Side-chain changes in a nanobody modelled against a Novosphingobium PilZ domain protein

The target, a PilZ domain-containing protein from Novosphingobium: MSVEIPRRAQRRAVVLPAQCRTTNGLRDSGEISDISTQGCCIRTETLMLRVGSRVIIRPDGMEALGGTVRWIAGDCAGLEFDRAIYGPIVDHLVRLHEQGAQIPVSRD

The starting nanobody: DVQLVESGGGLVQPGGSLRLSCAASESIASYLVMAWYRQGPGEQRELVAVIFRDGESDYADSVKGRFTISRDNAKNMVYLLMSNLRPEDTAVYYCNRYFGEPWGQGTQVTVSS

Backbone model:
Amino acid sequence: MSVEIPRRAQRRAVVLPAQCRTTNGLRDSGEISDISTQGCCIRTETLMLRVGSRVIIRPDGMEALGGTVRWIAGDCAGLEFDRAIYGPIVDHLVRLHEQGAQIPVSRD
Amino acid sequence: DVQLVESGGGLVQPGGSLRLSCAASESIASYLVMAWYRQGPGEQRELVAVIFRDGESDYADSVKGRFTISRDNAKNMVYLLMSNLRPEDTAVYYCNRYFGEPWGQGTQVTVSS
């Protein structure tokens, strides 16, 4: 029997570029590596985030999402969003950005 | 800021249909998600439908099968076709980018006999 930890929305793996900034105006590029309705894990290129940092991220094609860093794990900051994302939108983002879903097409 | 103008609301009998339009002041082609919301008297604004850039859509359970969202990126328009309207659909309807601001004035839909 597994002990179920309640309430955390399942995080889904993605490779999703996002722009990010802190409330004091520092800006960076980042990459979201997983996402749920309630949060994501983001790696920034130059910003040093810590627990309690307020950040604003803008995933490609979306409006900015505000949130708070709740944990740090390796090079990834776990962000809790100020407002939950509608689940079908998360599903759509996962379909667009999941690893293994993209097959490079040589192109014209 | 994007300006949004909703139109097409009105008074309609139960079972009737309306088509709402949303005109955006700038190109919407790059927006991944456009949405319709509604707000009834004394209620919080609630999500009704979303449409993705690739044309996929999703709906709140209360309107599935009755409402259809569409977008015309060339005209910077988003539409909501509402069919089989019920008194519970009475609200001010707004369109926006998902998580977008500011809001337009909305368009009133009233379903009453």
């Amino acid at each position: 029997m597994s002990v179920e930890i309640p309430r955390r929305a399942q995080r889904r793996a993605v490779v999703l570029p996002a722009q990010c900034r802190t409330t004091n105006g520092l800006r960076d590029s980042g990459e979201i590596s997983d996402i749920s309705t309630q949060g994501c894990c983001i790696r920034t290129e130059t910003l040093m985030l810590r627990v309690g940092s307020r950040v604003i991220i803008r995933p490609d094609g979306m409006e900015a999402l505000g949130g708070t860093v709740r944990w740090i794990a390796g090079d990834c900051a776990g962000l809790e969003f100020d407002r939950a994302i509608y689940g079908p939108i998360v599903d759509h983002l996962v379909r667009l950005h999941e690893q293994g879903a993209q097959i490079p097409v040589s192109r014209d | 800021d994007v300006q949004l103008v909703e139109s097409g609301g009105g008074l309609v009998q139960p079972g009737g249909s309306l088509r709402l339009s949303c005109a955006a002041s700038e190109s919407i082609a790059s927006y991944l998600v456009m949405a319709w919301y509604r707000q009834g008297p004394g209620e919080q604004r609630e999500l009704v439908a979303v449409i993705f850039r690739d044309g996929e859509s999703d709906y709140a359970d209360s309107v599935k099968g009755r409402f259809t969202i569409s977008r015309d990126n060339a005209k910077n328009m988003v539409y909501l076709l509402m069919s089989n309207l019920r008194p519970e659909d009475t609200a001010v309807y707004y369109c926006n980018r998902y998580f977008g601001e500011p809001w337009g004035q909305g368009t009133q839909v009233t379903v009453s006999s």

The site on the target combined a helical face (Pro88, Ile89, His92, Leu93, Arg95 and Leu96), two loop stretches (Asp60 to Glu63 and Arg83 to Tyr86) and Leu65 on a strand. Numbering runs sequentially along each chain, with no antibody scheme. All structures and binding outcomes here were computed, and none was measured. Each variant was built on the best design so far, called the template, and compared with it.

The first variant changed Phe52 to Leu in the nanobody's CDR2, where the phenyl ring lay against target Ile89 and His92. It was far less likely to bind, by the model, and was dropped. No reliable complex emerged, so there were no new contacts to inspect. Leucine is also hydrophobic, but it probably could not cover the helix as a broad, flat ring did.

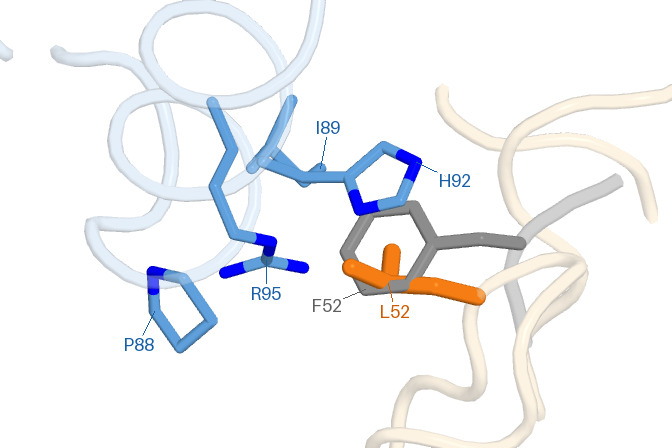
Phe52 to Leu near target Pro88, Ile89, His92 and Arg95, with the old side chain gray, the new one orange and target residues blue. These views use one predicted model apiece and draw its polar contacts as dashes; some don't hold up in repeat predictions, and the text doesn't count them.

Glu56 to Asp shortened a CDR2 side chain that hydrogen-bonded to target His92 and formed a salt bridge with Arg95. This was predicted to be harmless but no improvement, so Glu56 stayed. Aspartate kept the salt bridge and lost the hydrogen bond, suggesting that this bond contributed little.

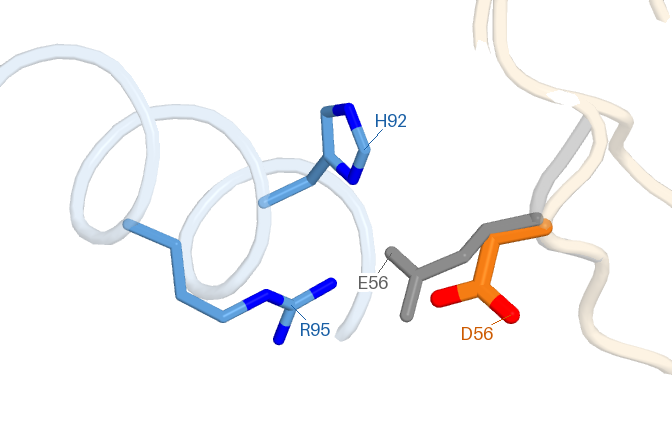
Glu56 to Asp, with target His92 and Arg95.

Leu32 to Phe in CDR1 came together with Asp54 to Ser in CDR2. Leu32 had rested on target Gly61, with a hydrogen bond between their backbones, while Asp54 only grazed His92. The pair was expected to hurt and was discarded. Phe32 reached Gly61, Met62 and Leu96 but lacked the backbone bond, and Ser54 remained marginal. The bulkier ring may have displaced the backbone, although neither change was tested separately.

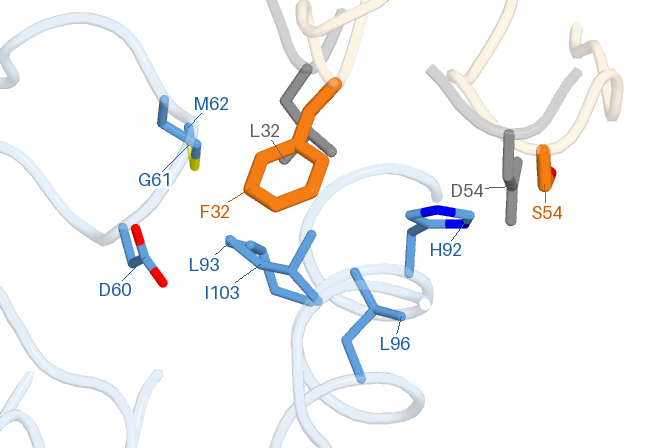
Leu32 to Phe and Asp54 to Ser, with target residues including Gly61, Met62, His92 and Leu96.

Leu32 to Val put a smaller side chain at that same contact with target Gly61. The model made this variant much less likely to bind and could not place it with confidence. Valine is shorter and branches right beside the backbone, so it may have lost packing or disturbed the backbone pairing. The template kept leucine.

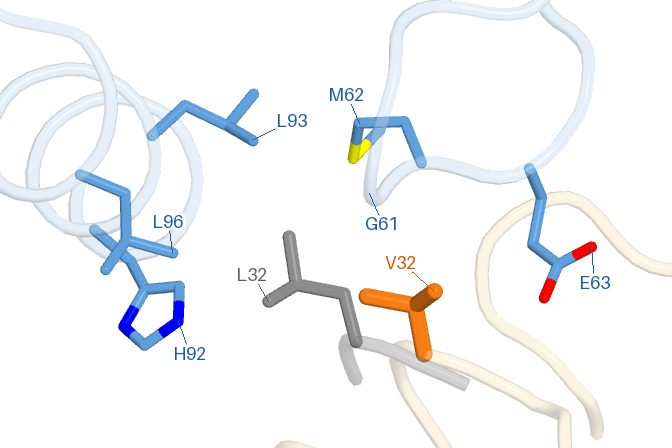
Leu32 to Val, with target Gly61 to Glu63, His92, Leu93 and Leu96.

Next door in CDR1, Val33 to Leu enlarged a residue that sat against target Ile89. The change was predicted to be very harmful and was rejected. Without a dependable pose the cause was uncertain, but a snug space beside Ile89 might have had no room for an extra carbon.

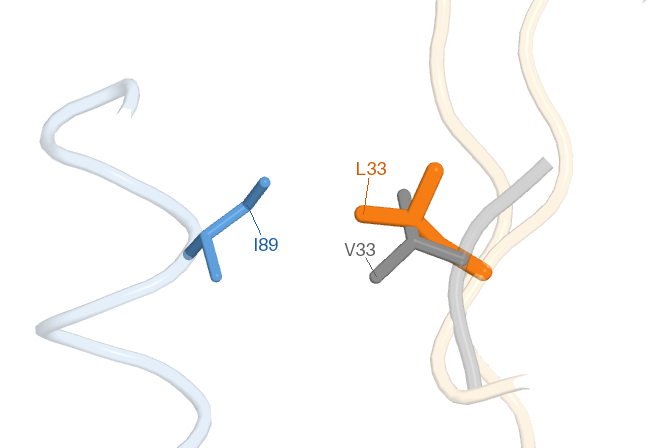
Val33 to Leu, with target Ile89.

In CDR3, Phe99 to Met replaced a ring that contacted target Leu65, Arg83 and Ile85. This variant was more likely to bind, by the model, and became the template. Methionine touched the same residues, so the contacts alone did not explain the gain. Its flexible, unbranched chain may have fitted between them more comfortably than a rigid ring.

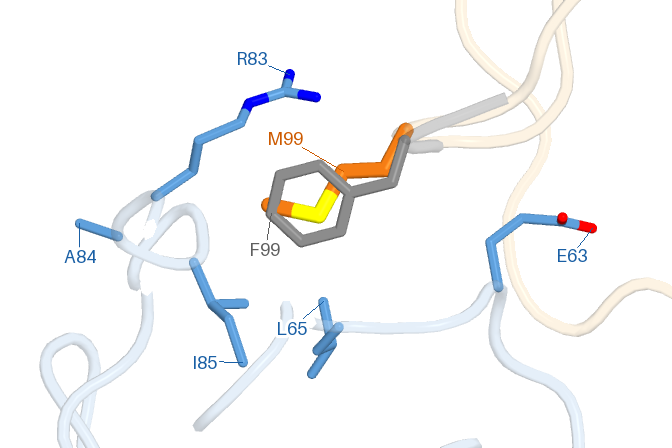
Phe99 to Met, with target Glu63, Leu65, Arg83, Ala84 and Ile85.

Tyr31 to Phe removed the hydroxyl from a CDR1 residue that only brushed target Gly61. It was expected neither to help nor to hurt, and the template was left alone. Phenylalanine made equally faint contact, consistent with a position at the edge of the interface where the hydroxyl had little to do.

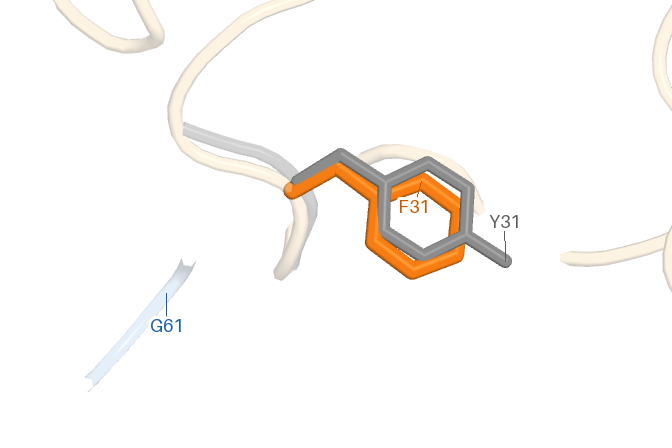
Tyr31 to Phe, with target Gly61.

Gly100 to Lys added a long, positively charged side chain to CDR3, where glycine had scarcely met target Glu63. The change was predicted to be harmful and was not kept. Lysine did lie against Glu63, but without a salt bridge. Meanwhile, nanobody Leu32 lost a contact the template made with target Leu96, and nanobody Met99 lost Leu65. Making room for lysine apparently cost hydrophobic packing elsewhere.

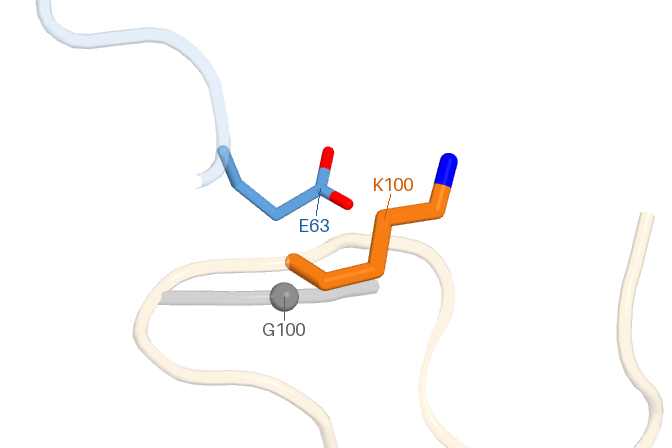
Gly100 to Lys, with target Glu63.

Gly100 to Thr tried a small, uncharged side chain at the same light contact with target Glu63. This too left the nanobody less likely to bind, by the model, and glycine stayed. Threonine leaned on Glu63, while nanobody Leu32 again lost target Leu96 and Met99 this time lost Ile85. Similar losses from such different residues suggested that the loop needed glycine's small size or backbone freedom.

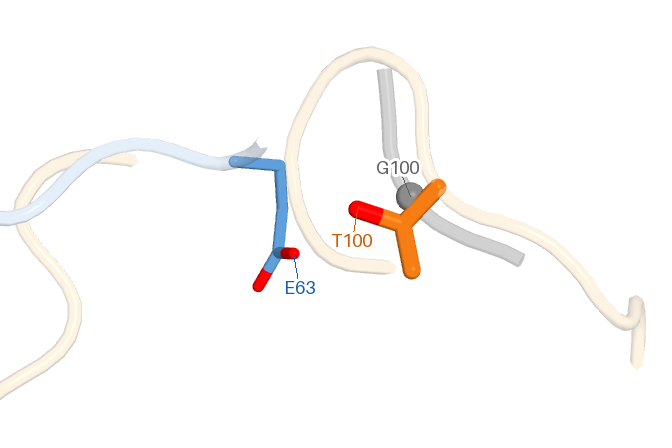
Gly100 to Thr, with target Glu63.

Phe52 to Tyr was then combined with Tyr98 to Leu. Phe52 covered target Ile89 and His92, while Tyr98 in CDR3 nestled against Met62, Tyr86 and Ile89 and hydrogen-bonded to the backbone of Tyr86. Together the changes were expected to hurt badly, and both were abandoned. The model found no convincing arrangement for the complex. Either a hydroxyl added against the helix or the loss of the ring at 98 could have been responsible.

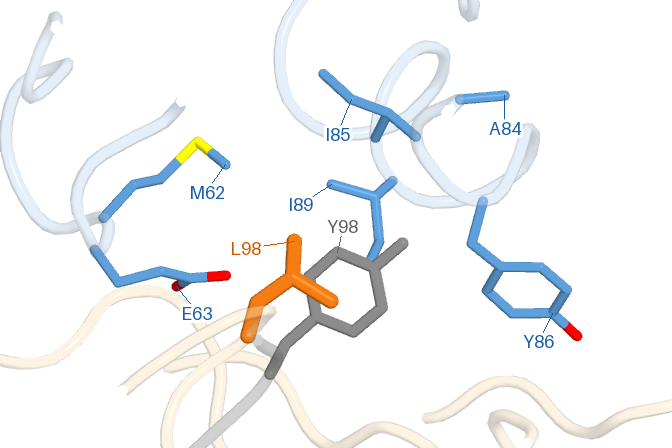
Tyr98 to Leu, with target Met62, Glu63, Ala84, Ile85, Tyr86 and Ile89.

Val33 to Gly removed the side chain resting on target Ile89. By the model, binding became far less likely, and no trustworthy pose remained. Glycine would be expected to leave a gap and loosen the backbone. Taken with the leucine result, this pointed to a close size requirement, and valine was retained.

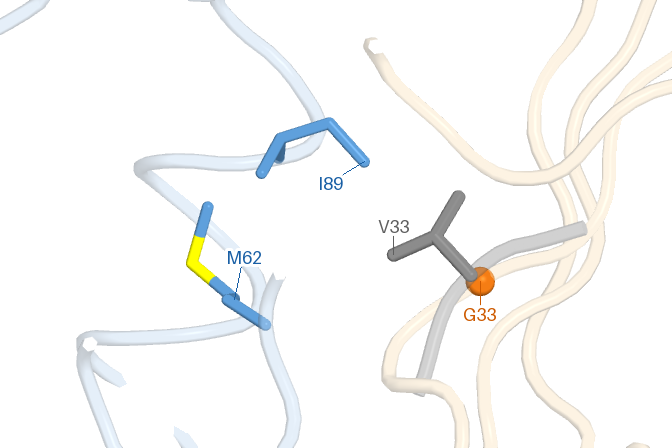
Val33 to Gly, with target Met62 and Ile89.

Tyr31 to Phe returned alongside Glu56 to Tyr. Tyr31 had been just in reach of target Gly61, and Glu56 had made its polar contacts with His92 and Arg95. The combination was predicted to be helpful, and both changes entered the template. Phe31 remained peripheral, while Tyr56 gave up the salt bridge and packed against His92. Nanobody Val50 gained contact with target Ile89 and Asp54 formed a hydrogen bond to His92, although Leu32 lost Leu96. Since Phe31 alone had made no difference, Tyr56 was the likelier source of the gain, perhaps by seating CDR2 better on the helix.

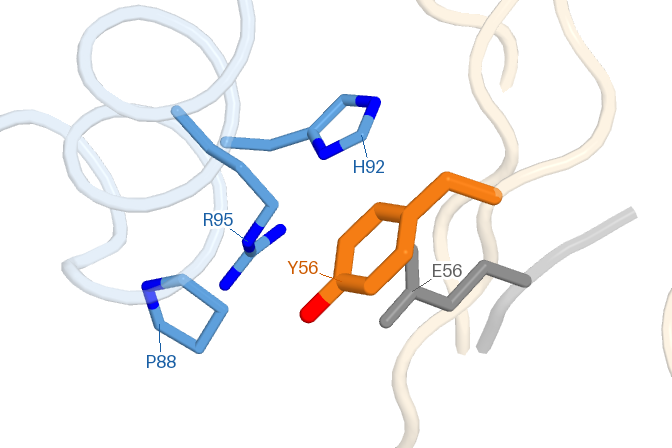
Glu56 to Tyr, with target Pro88, His92 and Arg95.

Glu101 to Gly removed a charged CDR3 side chain that had no lasting contact with the target. The change was predicted to be harmless, though with no benefit it was not adopted. Glycine made no steady contact either, as expected for a position outside the interface.

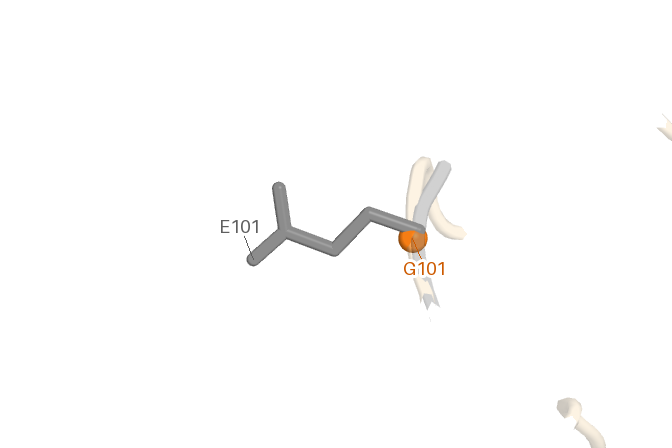
Glu101 to Gly, with no target residue close enough to be drawn.

Tyr56 to Leu exchanged the ring lying on target His92 for an aliphatic side chain. The resulting nanobody was less likely to bind, by the model, so tyrosine stayed. Leucine hardly reached His92, and both the Val50 contact with target Ile89 and the Asp54 hydrogen bond to His92 disappeared. Those contacts had arrived with Tyr56 and left with it, supporting the idea that tyrosine positioned its neighbours in a way that hydrophobicity alone could not.

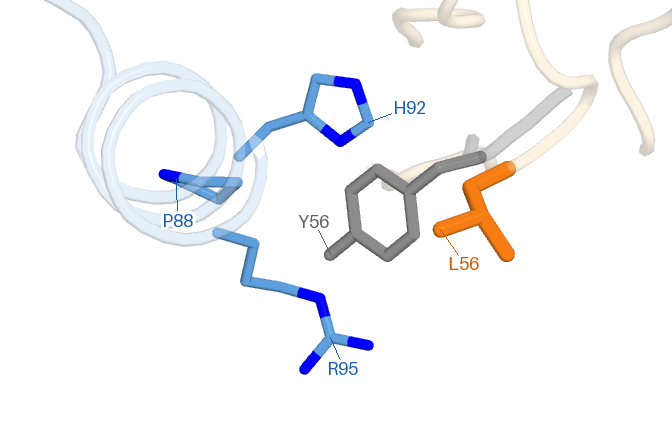
Tyr56 to Leu, with target Pro88, His92 and Arg95.

Tyr59 to Leu altered a CDR2 residue whose backbone hydrogen-bonded to target Tyr86. It was expected to help and was carried into the template. Leu59 had only a glancing contact with Tyr86 and no longer made that bond. The contacts did not explain the improvement, though they did suggest that the bond was dispensable.

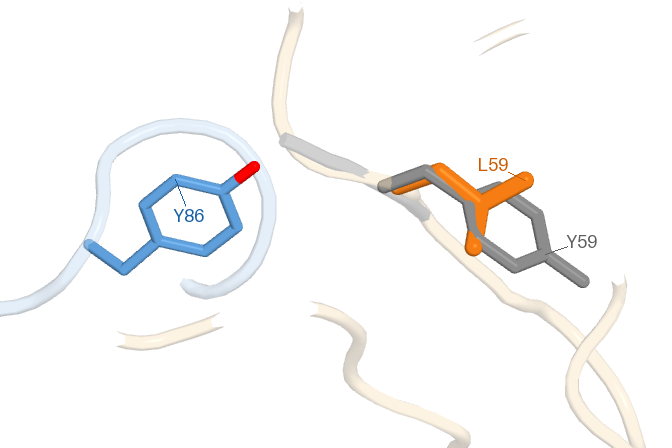
Tyr59 to Leu, with target Tyr86.

Met99 to Ile introduced branching where methionine lay against target Leu65, Arg83 and Ile85 and, in this template, made a backbone hydrogen bond to Arg83. The prediction was that this was harmful, and methionine was kept. Isoleucine merely skimmed Glu63, Ala64 and Leu65 and lost the hydrogen bond. Nanobody Tyr98 picked up target Ile85, evidently without compensating. Isoleucine probably lacked the reach that phenylalanine and methionine shared.

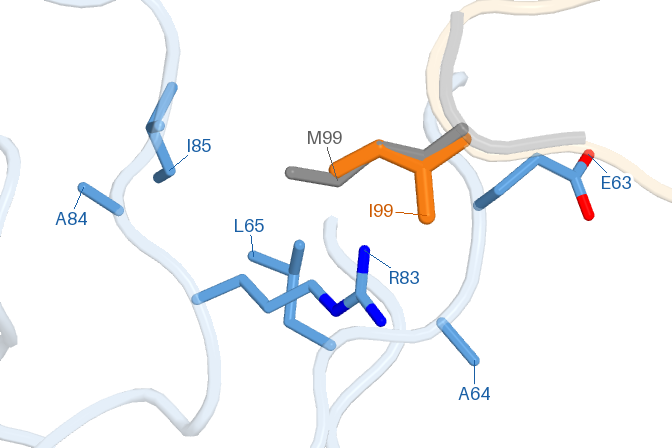
Met99 to Ile, with target Glu63 to Leu65 and Arg83 to Ile85.

Tyr98 to Pro replaced the residue that pressed on target Tyr86 and Ile89 and hydrogen-bonded to the Tyr86 backbone. This was expected to hurt severely, and it was rejected. No credible binding pose was obtained. Proline removed the aromatic ring and its hydroxyl while also restricting the CDR3 backbone, and any of these effects could have mattered.

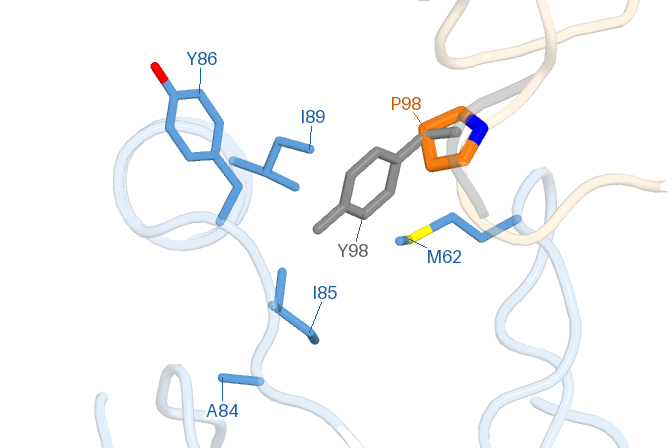
Tyr98 to Pro, laid onto the template's pose, with target Met62, Ala84, Ile85, Tyr86 and Ile89.

Val50 to Ala trimmed a CDR2 side chain touching both target Tyr86 and Ile89. The model rated the variant less likely to bind, and valine remained. Alanine lost Tyr86 and kept only a faint contact with Ile89, presumably leaving a hydrophobic space underfilled.

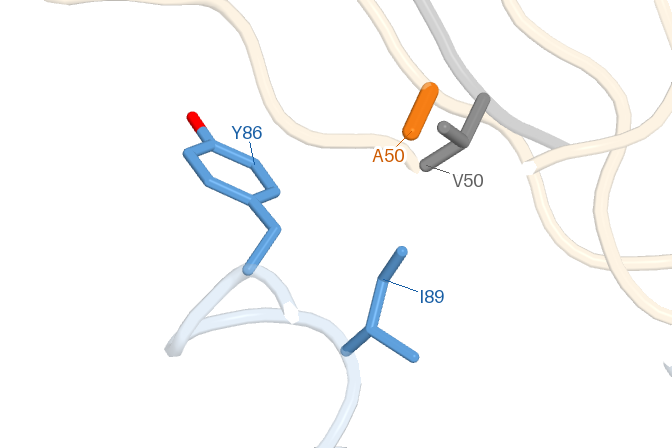
Val50 to Ala, with target Tyr86 and Ile89.

The best design overall carried Tyr31 to Phe, Glu56 to Tyr, Tyr59 to Leu and Phe99 to Met. By the model, it was far more likely to bind than the starting nanobody, and its interface was predicted with confidence.

Its sequence: DVQLVESGGGLVQPGGSLRLSCAASESIASFLVMAWYRQGPGEQRELVAVIFRDGYSDLADSVKGRFTISRDNAKNMVYLLMSNLRPEDTAVYYCNRYMGEPWGQGTQVTVSS

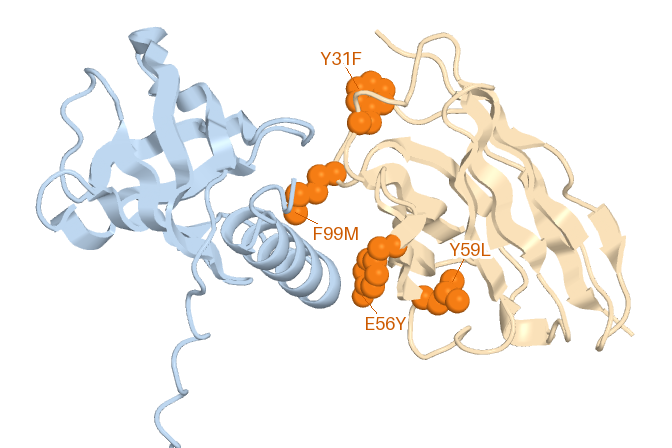
The whole final complex, with the target pale blue, the nanobody pale orange and the side chains that differ from the start as orange spheres.

For this target, the predictions favored closely fitted hydrophobic packing around its Tyr86, Ile89 and His92. On the nanobody, that meant valine at 33 and 50, Phe52 spreading across the helix from Ile89 to Leu96, and Tyr98 combining packing with a hydrogen bond to the target backbone. At 56, a tyrosine lying on His92 and Arg95 was preferred to an acidic side chain. Toward the target's loops, the model favored Leu32 with its backbone paired to Gly61, a long, flexible Met99 against Leu65, Arg83 and Ile85, and glycine at 100. Leucine was preferred at 59 for unclear reasons, while 31 and 101 tolerated the changes tried. Nanobody Leu47 and Asp58 at target Tyr86, and the salt bridge from nanobody Arg97 to target Glu63, were also present but were never varied.

The predictions argued against replacing the rings at 52, 56 or 98, resizing Val33, shrinking Val50, branching close to the backbone at 32 or 99, and adding a side chain at 100. They gave little reason to pursue a new contact when it came at the expense of packing already in place.